Side-chain replacements in an antibody against a DUF3303 protein

The target is a DUF3303 domain-containing protein from Pseudomonadota: MYFFAEHRHTGATCFSKDESKTVLFDNLITEANEHGVKIHQFLKCAPEHRFFFVLEAEDYQAIHNFFQQVFTLGDIEIVPAISAL

The starting antibody Fv, numbered sequentially along each chain: VH: EVQLQESGPSLVKPSQTLSLTCSVTGDSVTSGEWSWIRKFPGNKLEYMGYINQNGKTLYHPSLKSRISITRDTSKNQHYLQLSSVTTEDTATYYCANRLLRYWGEGTLVTVSA VL: DIVLTQSPATLSVTPGDSVSLSCRASQSVITSLHWYQQKSHESPRLLIKYATQSLSGIPSRFSGSGSGTDFTLSINSVETEDFGMYFCQQRQGWPYTFGGGTKLEIK

Co-folded model of the target and the binder:
Amino acid sequence: MYFFAEHRHTGATCFSKDESKTVLFDNLITEANEHGVKIHQFLKCAPEHRFFFVLEAEDYQAIHNFFQQVFTLGDIEIVPAISAL
Amino acid sequence: EVQLQESGPSLVKPSQTLSLTCSVTGDSVTSGEWSWIRKFPGNKLEYMGYINQNGKTLYHPSLKSRISITRDTSKNQHYLQLSSVTTEDTATYYCANRLLRYWGEGTLVTVSA
Amino acid sequence: DIVLTQSPATLSVTPGDSVSLSCRASQSVITSLHWYQQKSHESPRLLIKYATQSLSGIPSRFSGSGSGTDFTLSINSVETEDFGMYFCQQRQGWPYTFGGGTKLEIK
Repeated sequence: MYFFAEHRHTGATCFSKDESKTVLFDNLITEANEHGVKIHQFLKCAPEHRFFFVLEAEDYQAIHNFFQQVFTLGDIEIVPAISAL
Repeated sequence: EVQLQESGPSLVKPSQTLSLTCSVTGDSVTSGEWSWIRKFPGNKLEYMGYINQNGKTLYHPSLKSRISITRDTSKNQHYLQLSSVTTEDTATYYCANRLLRYWGEGTLVTVSA
Repeated sequence: DIVLTQSPATLSVTPGDSVSLSCRASQSVITSLHWYQQKSHESPRLLIKYATQSLSGIPSRFSGSGSGTDFTLSINSVETEDFGMYFCQQRQGWPYTFGGGTKLEIK
């Protein structure tokens, strides 16, 4: 299944200078396979405090486990999708 | 199988730079993401830092001013440099992949005058 | 830093005994808690990843449980080859940290 996801935080809650938090987003890349998640795209729109993901996984449980480490760093919207390509 | 092997000096003098090489061989799905760990006398383990697939590094805060992790992907090697060593840096040094699935054999480095 | 506290520090047992090793985190690591074995003169060996997931080739007598702050490594019917050090490790917080270890030794 494909999923489109967006992480969002604000300028007031920005953590770009906090290595204890930025490492968790690096972990998403490194640990994706451990959670059964394939990252097709991971795009950072840093000026807007928005990160975008195109993901593939078997089910929502895999996506939940993948994002769990970053749940407290901002809001995450997750939308199941079908590839048009 | 992935195999990692540390190489470098076993004795380093205080104030010098400790330099170690990790050679990676075999089939690896973890290429490009490497780490260094050290084990002090008394069984204390410390994750020193890593280098990501894209070359980004992150270091233990206590080491940040004196550590450098680099790589040469054409040689399947990654490197540790630790400057201004003291006797407190005496430890067994391990290279590993970032997620610590694969470990080198470890090399004891003694810092002594 | 997230402190991992392992207990007991030393566990003396007879082969055939079943044992449990504890790892407590100073704050939640969710399930990013991993167990390693280190025998004398060897490098650490990953036994259990993400609290409960056994690696291929690890004897079935090893199992992991827990989430959040309290984690357990269980060894059912200890064998003579199991004596050595056991470490937990977390990757939820930076820096990544290890517990102080539990020494499993023959009684």

All structures and binding outcomes here come from prediction, and none has been measured.

Trial 1. The parent sequence is always the best design so far, here the starting one. Heavy Lys56 in CDR-H2 forms a salt bridge with target Asp26, and heavy Leu99 in CDR-H3 rests against target Thr30, Glu31 and Glu34. In what direction, if any, would heavy K56L+L99R move binding?

Prediction: Sharply downward. The variant has no reliable bound structure. Losing a charge pair or disturbing the leucine's fit could each be responsible, and the trial cannot separate them.

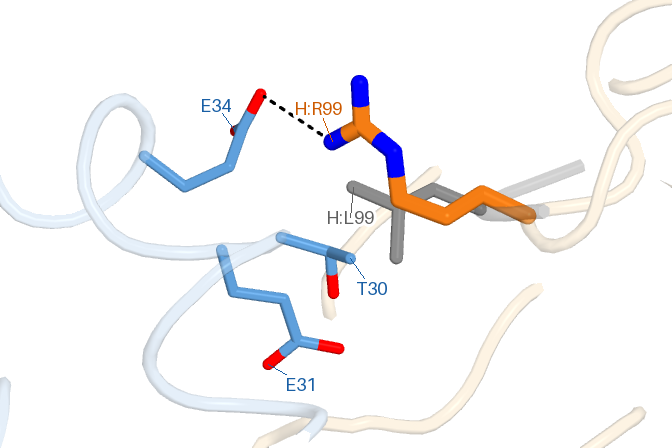
Heavy L99R beside target Thr30, Glu31 and Glu34, with the old side chain gray, the new one orange and target residues blue. The close-ups each come from a single predicted structure, whose polar contacts are dashed; a bond that most other predictions lack is treated as absent in the text.

Trial 2. Light Gln92 in CDR-L3 lies against target Gln69, a loop residue, and hydrogen-bonds to its backbone. Is the light Q92Y variant worse at binding than the parent sequence?

Prediction: No, they are comparable. Tyrosine contacts target Leu24 and Gln69 without the hydrogen bond, while light Arg91 loses its bonds to target Asn27 and Glu31. The added packing may offset these losses, and the parent sequence stands.

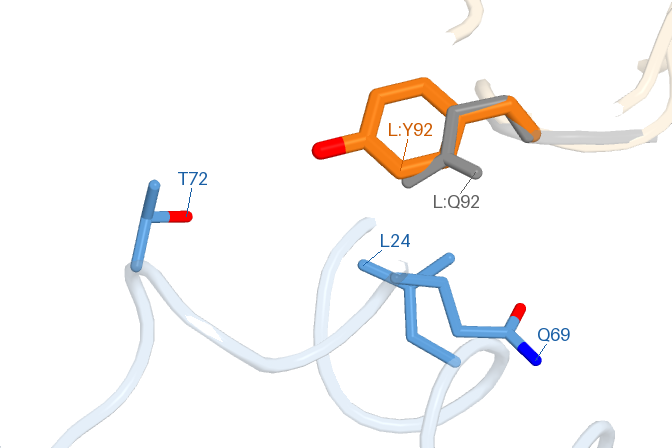
Light Q92Y with target Leu24, Gln69 and Thr72.

Trial 3. In CDR-L3, light Trp94 touches target Val23 and light Tyr96 hydrogen-bonds to target Asn27. Does light W94V+Y96F retain, exceed or fall short of the binding of the parent sequence?

Prediction: It exceeds it, and both replacements are carried forward. Light Val94 meets target Ser20 and Val23, and light Phe96 also settles against Val23. Heavy Lys56 packs closer to target Asp26, although several contacts with target Thr30 and Glu31 lapse. A better nonpolar fit around Val23 may explain the gain, which belongs to the pair.

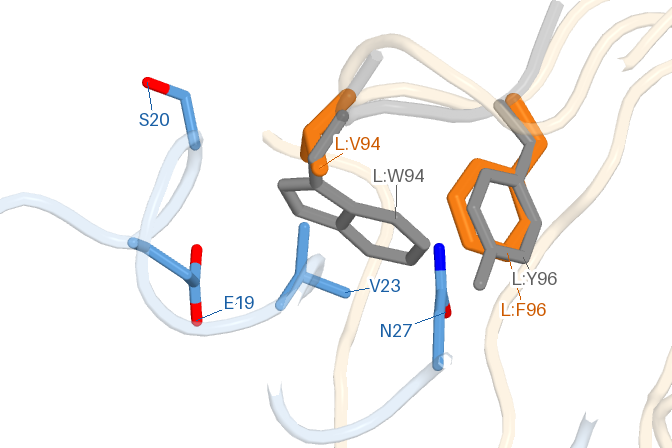
Light W94V+Y96F with target Glu19, Ser20, Val23 and Asn27.

Trial 4. Light Gln92 still contacts target Gln69 and hydrogen-bonds to its backbone. Does light Q92N show enhanced affinity over the parent sequence?

Prediction: Yes, enhanced, and Asn92 is kept. The shorter amide only grazes target Leu24 and Gln69, so the contacts do not explain the gain. Together with the tyrosine result, this suggests that the backbone hydrogen bond is dispensable.

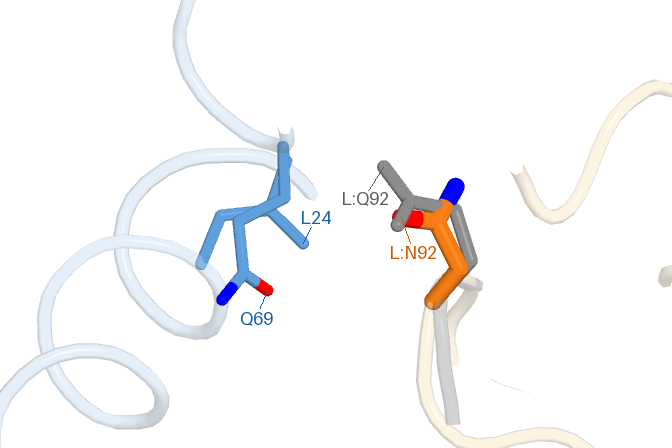
Light Q92N with target Leu24 and Gln69.

Trial 5. Heavy Glu33 in CDR-H1 hydrogen-bonds to target Thr30. Can heavy E33M out-bind the parent sequence?

Prediction: No, it falls far short. Methionine lies against Thr30 without the hydrogen bond, and heavy Leu99 regains contact with target Glu31. Packing is apparently a poor substitute for a carboxylate facing the threonine hydroxyl.

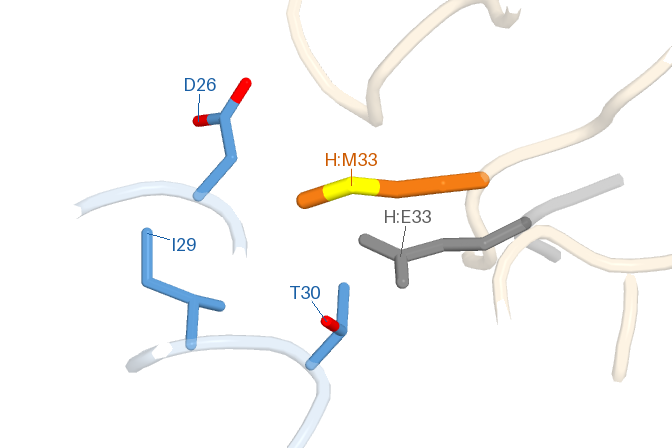
Heavy E33M with target Asp26, Ile29 and Thr30.

Trial 6. Light Tyr50 in CDR-L2 covers target Glu31, Glu34 and His35 and hydrogen-bonds to Glu31. Light Val94 touches target Ser20 and Val23. Is light Y50E+V94A likely to strengthen binding?

Prediction: No, it probably weakens it greatly. Light Glu50 only brushes target His35 and Gln68, and light Ala94 makes no lasting contact. The antibody shifts, gaining heavy-chain contacts with target Val23, Asp26 and Asn27 but losing those with Glu19 and the bond from heavy Arg98 to Asn27. Repulsion from the target's glutamates and lost packing at Val23 may both contribute.

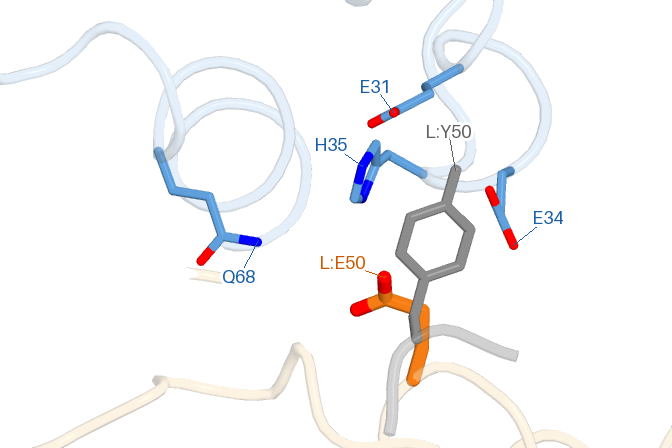
Light Y50E with target Glu31, Glu34, His35 and Gln68.

Trial 7. Heavy Arg98 in CDR-H3 hydrogen-bonds to target Asn27 and leans on Thr30, while light Asn92 hardly reaches target Leu24 and Gln69. Which way, if at all, would heavy R98Y + light N92W move binding?

Prediction: Steeply downward. No dependable complex emerges. Tyrosine removes a flexible positive side chain from an acidic surface, and tryptophan adds considerable bulk, so either could be the cause.

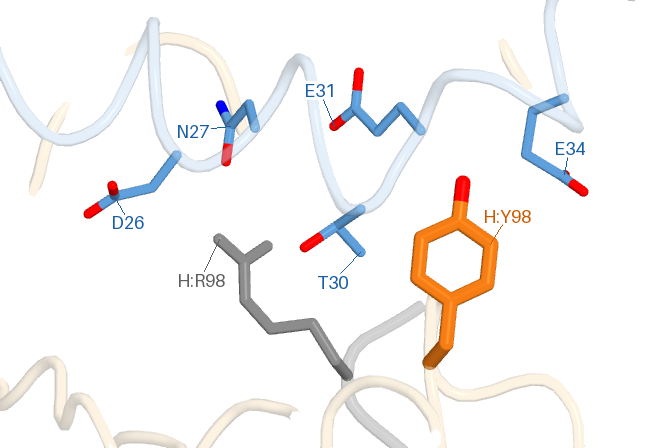
Heavy R98Y, laid onto the pose of the parent sequence, with target Asp26, Asn27, Thr30, Glu31 and Glu34.

Trial 8. Light Ile30 in CDR-L1 sits against target Gln68 and Gln69. Is light I30K worse at binding than the parent sequence?

Prediction: Yes, much worse. Lysine hydrogen-bonds to the backbone of Gln69 but gives up the packing. This spot seems to prefer a compact nonpolar group to a long charged one with no acidic partner.

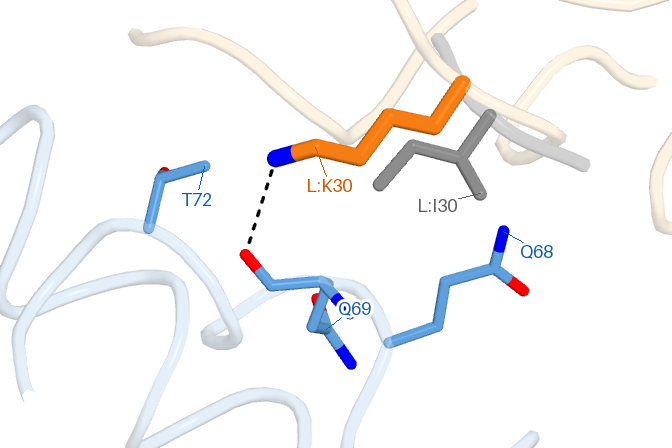
Light I30K with target Gln68, Gln69 and Thr72.

Trial 9. Light Phe96 rests on target Val23. Determine whether light F96R retains, exceeds or falls short of the binding of the parent sequence.

Prediction: It retains it, and Phe96 stays. Light Arg96 hydrogen-bonds to target Asn27, while heavy Arg98 trades its own bond to Asn27 for a salt bridge with target Glu34. Heavy Glu33 loses its hydrogen bond to target Thr30, and heavy Leu99 its packing there. The gains and losses appear to balance, which also suggests that the cost of heavy E33M involves more than one hydrogen bond.

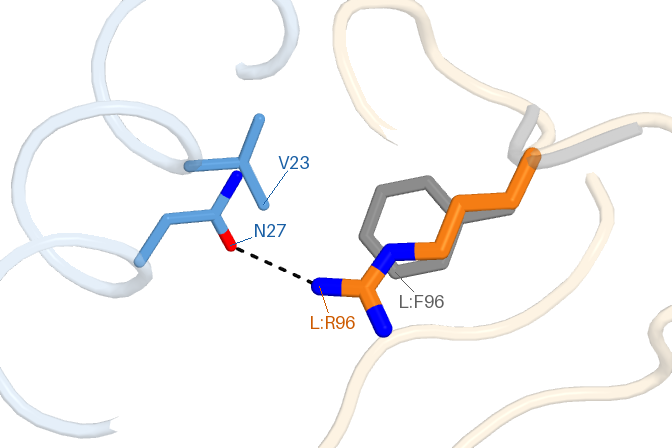
Light F96R with target Val23 and Asn27.

Trial 10. Heavy Leu58 in CDR-H2 lies against target Glu19 and Val23. Does heavy L58D bind more tightly than the parent sequence?

Prediction: No, far more weakly, with no trustworthy bound arrangement. Aspartate probably removes a nonpolar contact while placing a negative charge beside the negative Glu19.

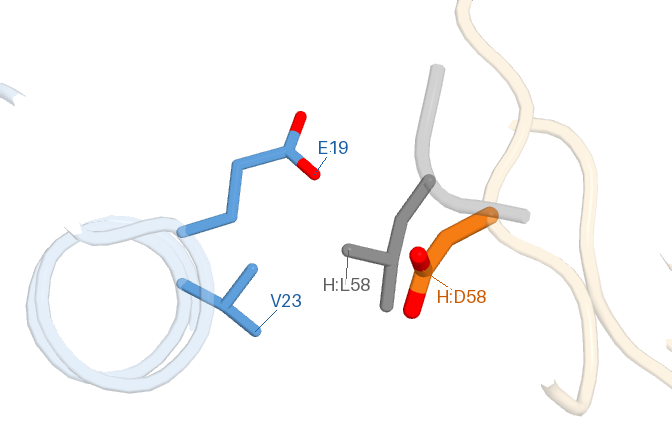
Heavy L58D with target Glu19 and Val23.

Trial 11. Heavy Thr57 in CDR-H2 scarcely touches target Glu19, and light Ile30 contacts target Gln68 and Gln69. Can heavy T57L + light I30F outdo the parent sequence?

Prediction: No, it falls short by a wide margin. Heavy Leu57 remains marginal, and light Phe30 touches the same two glutamines. The contacts offer no explanation, though an oversized ring or an altered CDR-H2 shape is possible.

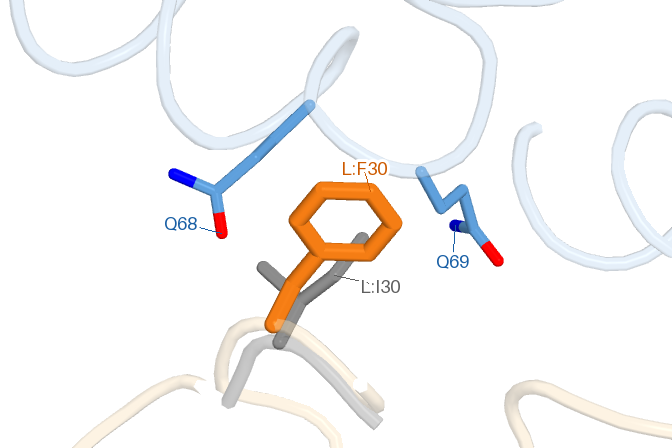
Light I30F with target Gln68 and Gln69.

Trial 12. Light Ile30 meets target Gln68 and Gln69, and light Tyr50 spans target Glu31, Glu34 and His35, hydrogen-bonding to Glu31. Is light I30V+Y50H likely to strengthen binding?

Prediction: Yes, likely, and both replacements join the parent sequence. Light Val30 keeps the contact with Gln68. Light His50 covers the same three residues as tyrosine but hydrogen-bonds to Glu34, and light Lys49 now packs against Glu34 too. A smaller ring that can donate a hydrogen bond plausibly suits this acidic patch, though neither replacement is tested alone.

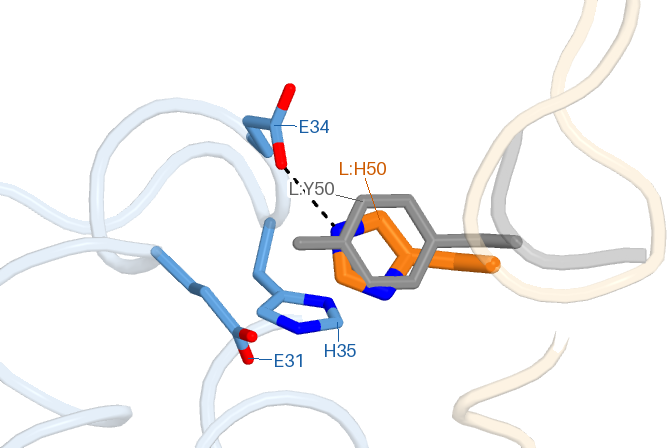
Light Y50H with target Glu31, Glu34 and His35.

Trial 13. Heavy Leu58 now touches target Glu19, and heavy Arg98 bonds to target Asn27 and rests on Thr30. In what direction, if any, would heavy L58I+R98G move binding?

Prediction: Far downward. Heavy Ile58 keeps the Glu19 contact, but heavy Gly98 is left almost out of reach of Thr30. Light Arg91 gains a bond to Asn27, yet heavy Leu99 leaves Thr30 and light His50 leaves target Glu34. The missing arginine is the likelier cause, although the pair cannot prove it.

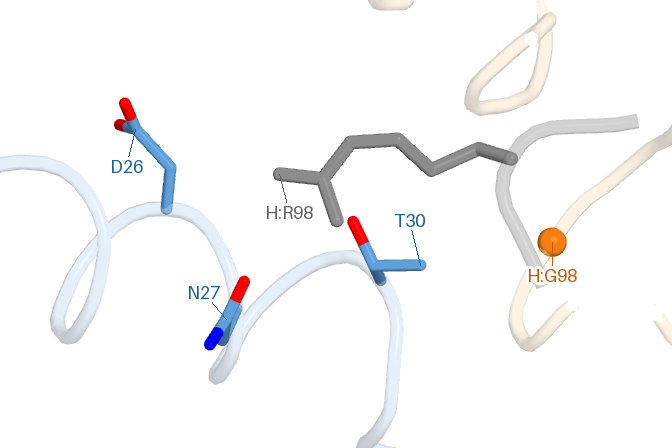
Heavy R98G with target Asp26, Asn27 and Thr30.

Trial 14. Heavy Leu99 nestles against target Thr30, Glu31 and Glu34. Is heavy L99Y a poorer binder than the parent sequence?

Prediction: Yes, far poorer. The variant finds no convincing position on the target. The space probably fits leucine but not a larger side chain, which would also agree with the result for the pair containing heavy L99R.

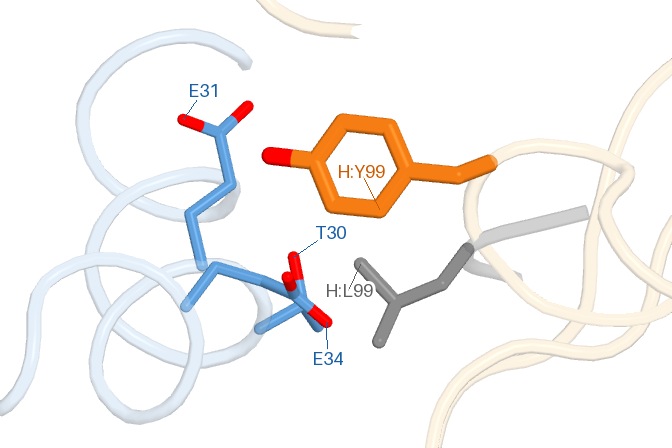
Heavy L99Y with target Thr30, Glu31 and Glu34.

Trial 15. Heavy Arg98 hydrogen-bonds to target Asn27 and lies along Thr30. Does heavy R98T retain, exceed or fall short of the binding of the parent sequence?

Prediction: It falls far short. Threonine touches target Thr30 and Glu31 but makes no bond to Asn27. Heavy Arg101 and light Lys49 form new bonds with target Glu34, light His50 switches its hydrogen bond from Glu34 to Glu31, and heavy Leu99 loses Thr30. Arginine's reach and charge seem to hold this region in place, consistent with the tyrosine and glycine variants.

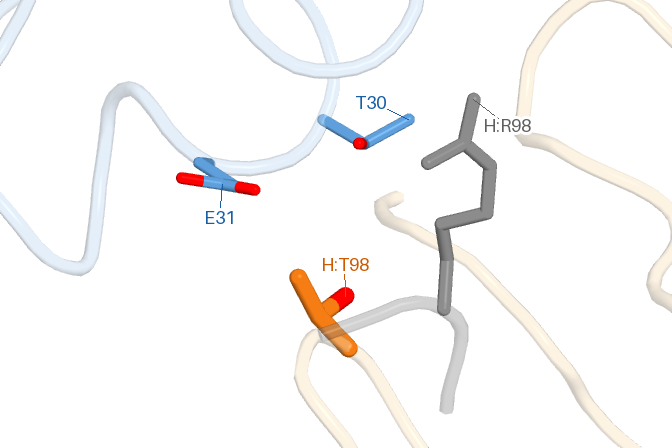
Heavy R98T with target Thr30 and Glu31, the old binder laid onto the new pose.

The best design overall comes from trial 12 and carries light I30V+Y50H+Q92N+W94V+Y96F, with the heavy chain unchanged. Its interface is modelled with confidence, and it is predicted to bind far better than the starting design.

Its sequence: VH: EVQLQESGPSLVKPSQTLSLTCSVTGDSVTSGEWSWIRKFPGNKLEYMGYINQNGKTLYHPSLKSRISITRDTSKNQHYLQLSSVTTEDTATYYCANRLLRYWGEGTLVTVSA VL: DIVLTQSPATLSVTPGDSVSLSCRASQSVVTSLHWYQQKSHESPRLLIKHATQSLSGIPSRFSGSGSGTDFTLSINSVETEDFGMYFCQQRNGVPFTFGGGTKLEIK

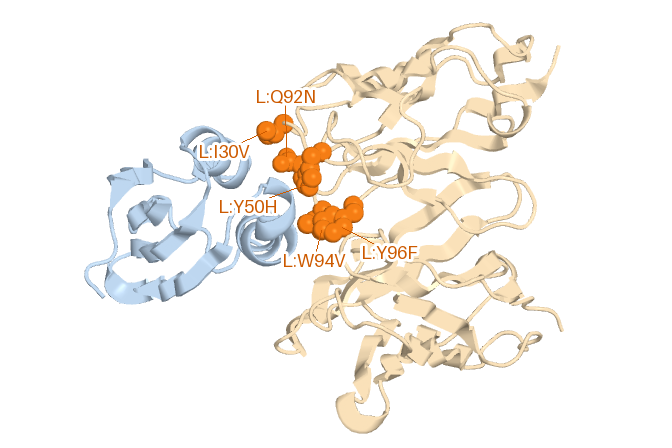
The whole final complex, with the target pale blue, the binder pale orange and side chains that differ from the start as orange spheres.

The predictions favor a binder that follows the target's acidic, helical surface from Glu19 to His35. At its center they favor heavy Glu33 facing target Thr30, heavy Arg98 reaching target Asn27, and heavy Leu99 fitted against target Thr30, Glu31 and Glu34. The modelled salt bridges pair heavy Lys64 with target Glu19, heavy Lys56 with target Asp26, light Arg91 with target Glu31 and light Lys49 with target Glu34, though none is tested by a single replacement.

Around this center, the predictions favor nonpolar side chains at heavy 58 beside target Glu19 and at light 94 and 96 around target Val23, although light 96 also accepts arginine. They favor a hydrogen-bonding ring at light 50, a small branched residue at light 30 near target Gln68, and a short amide at light 92. They disfavor acidic residues beside the target's glutamates, extra bulk at heavy 99, lysine at light 30, and giving up heavy Glu33 or Arg98 for packing alone.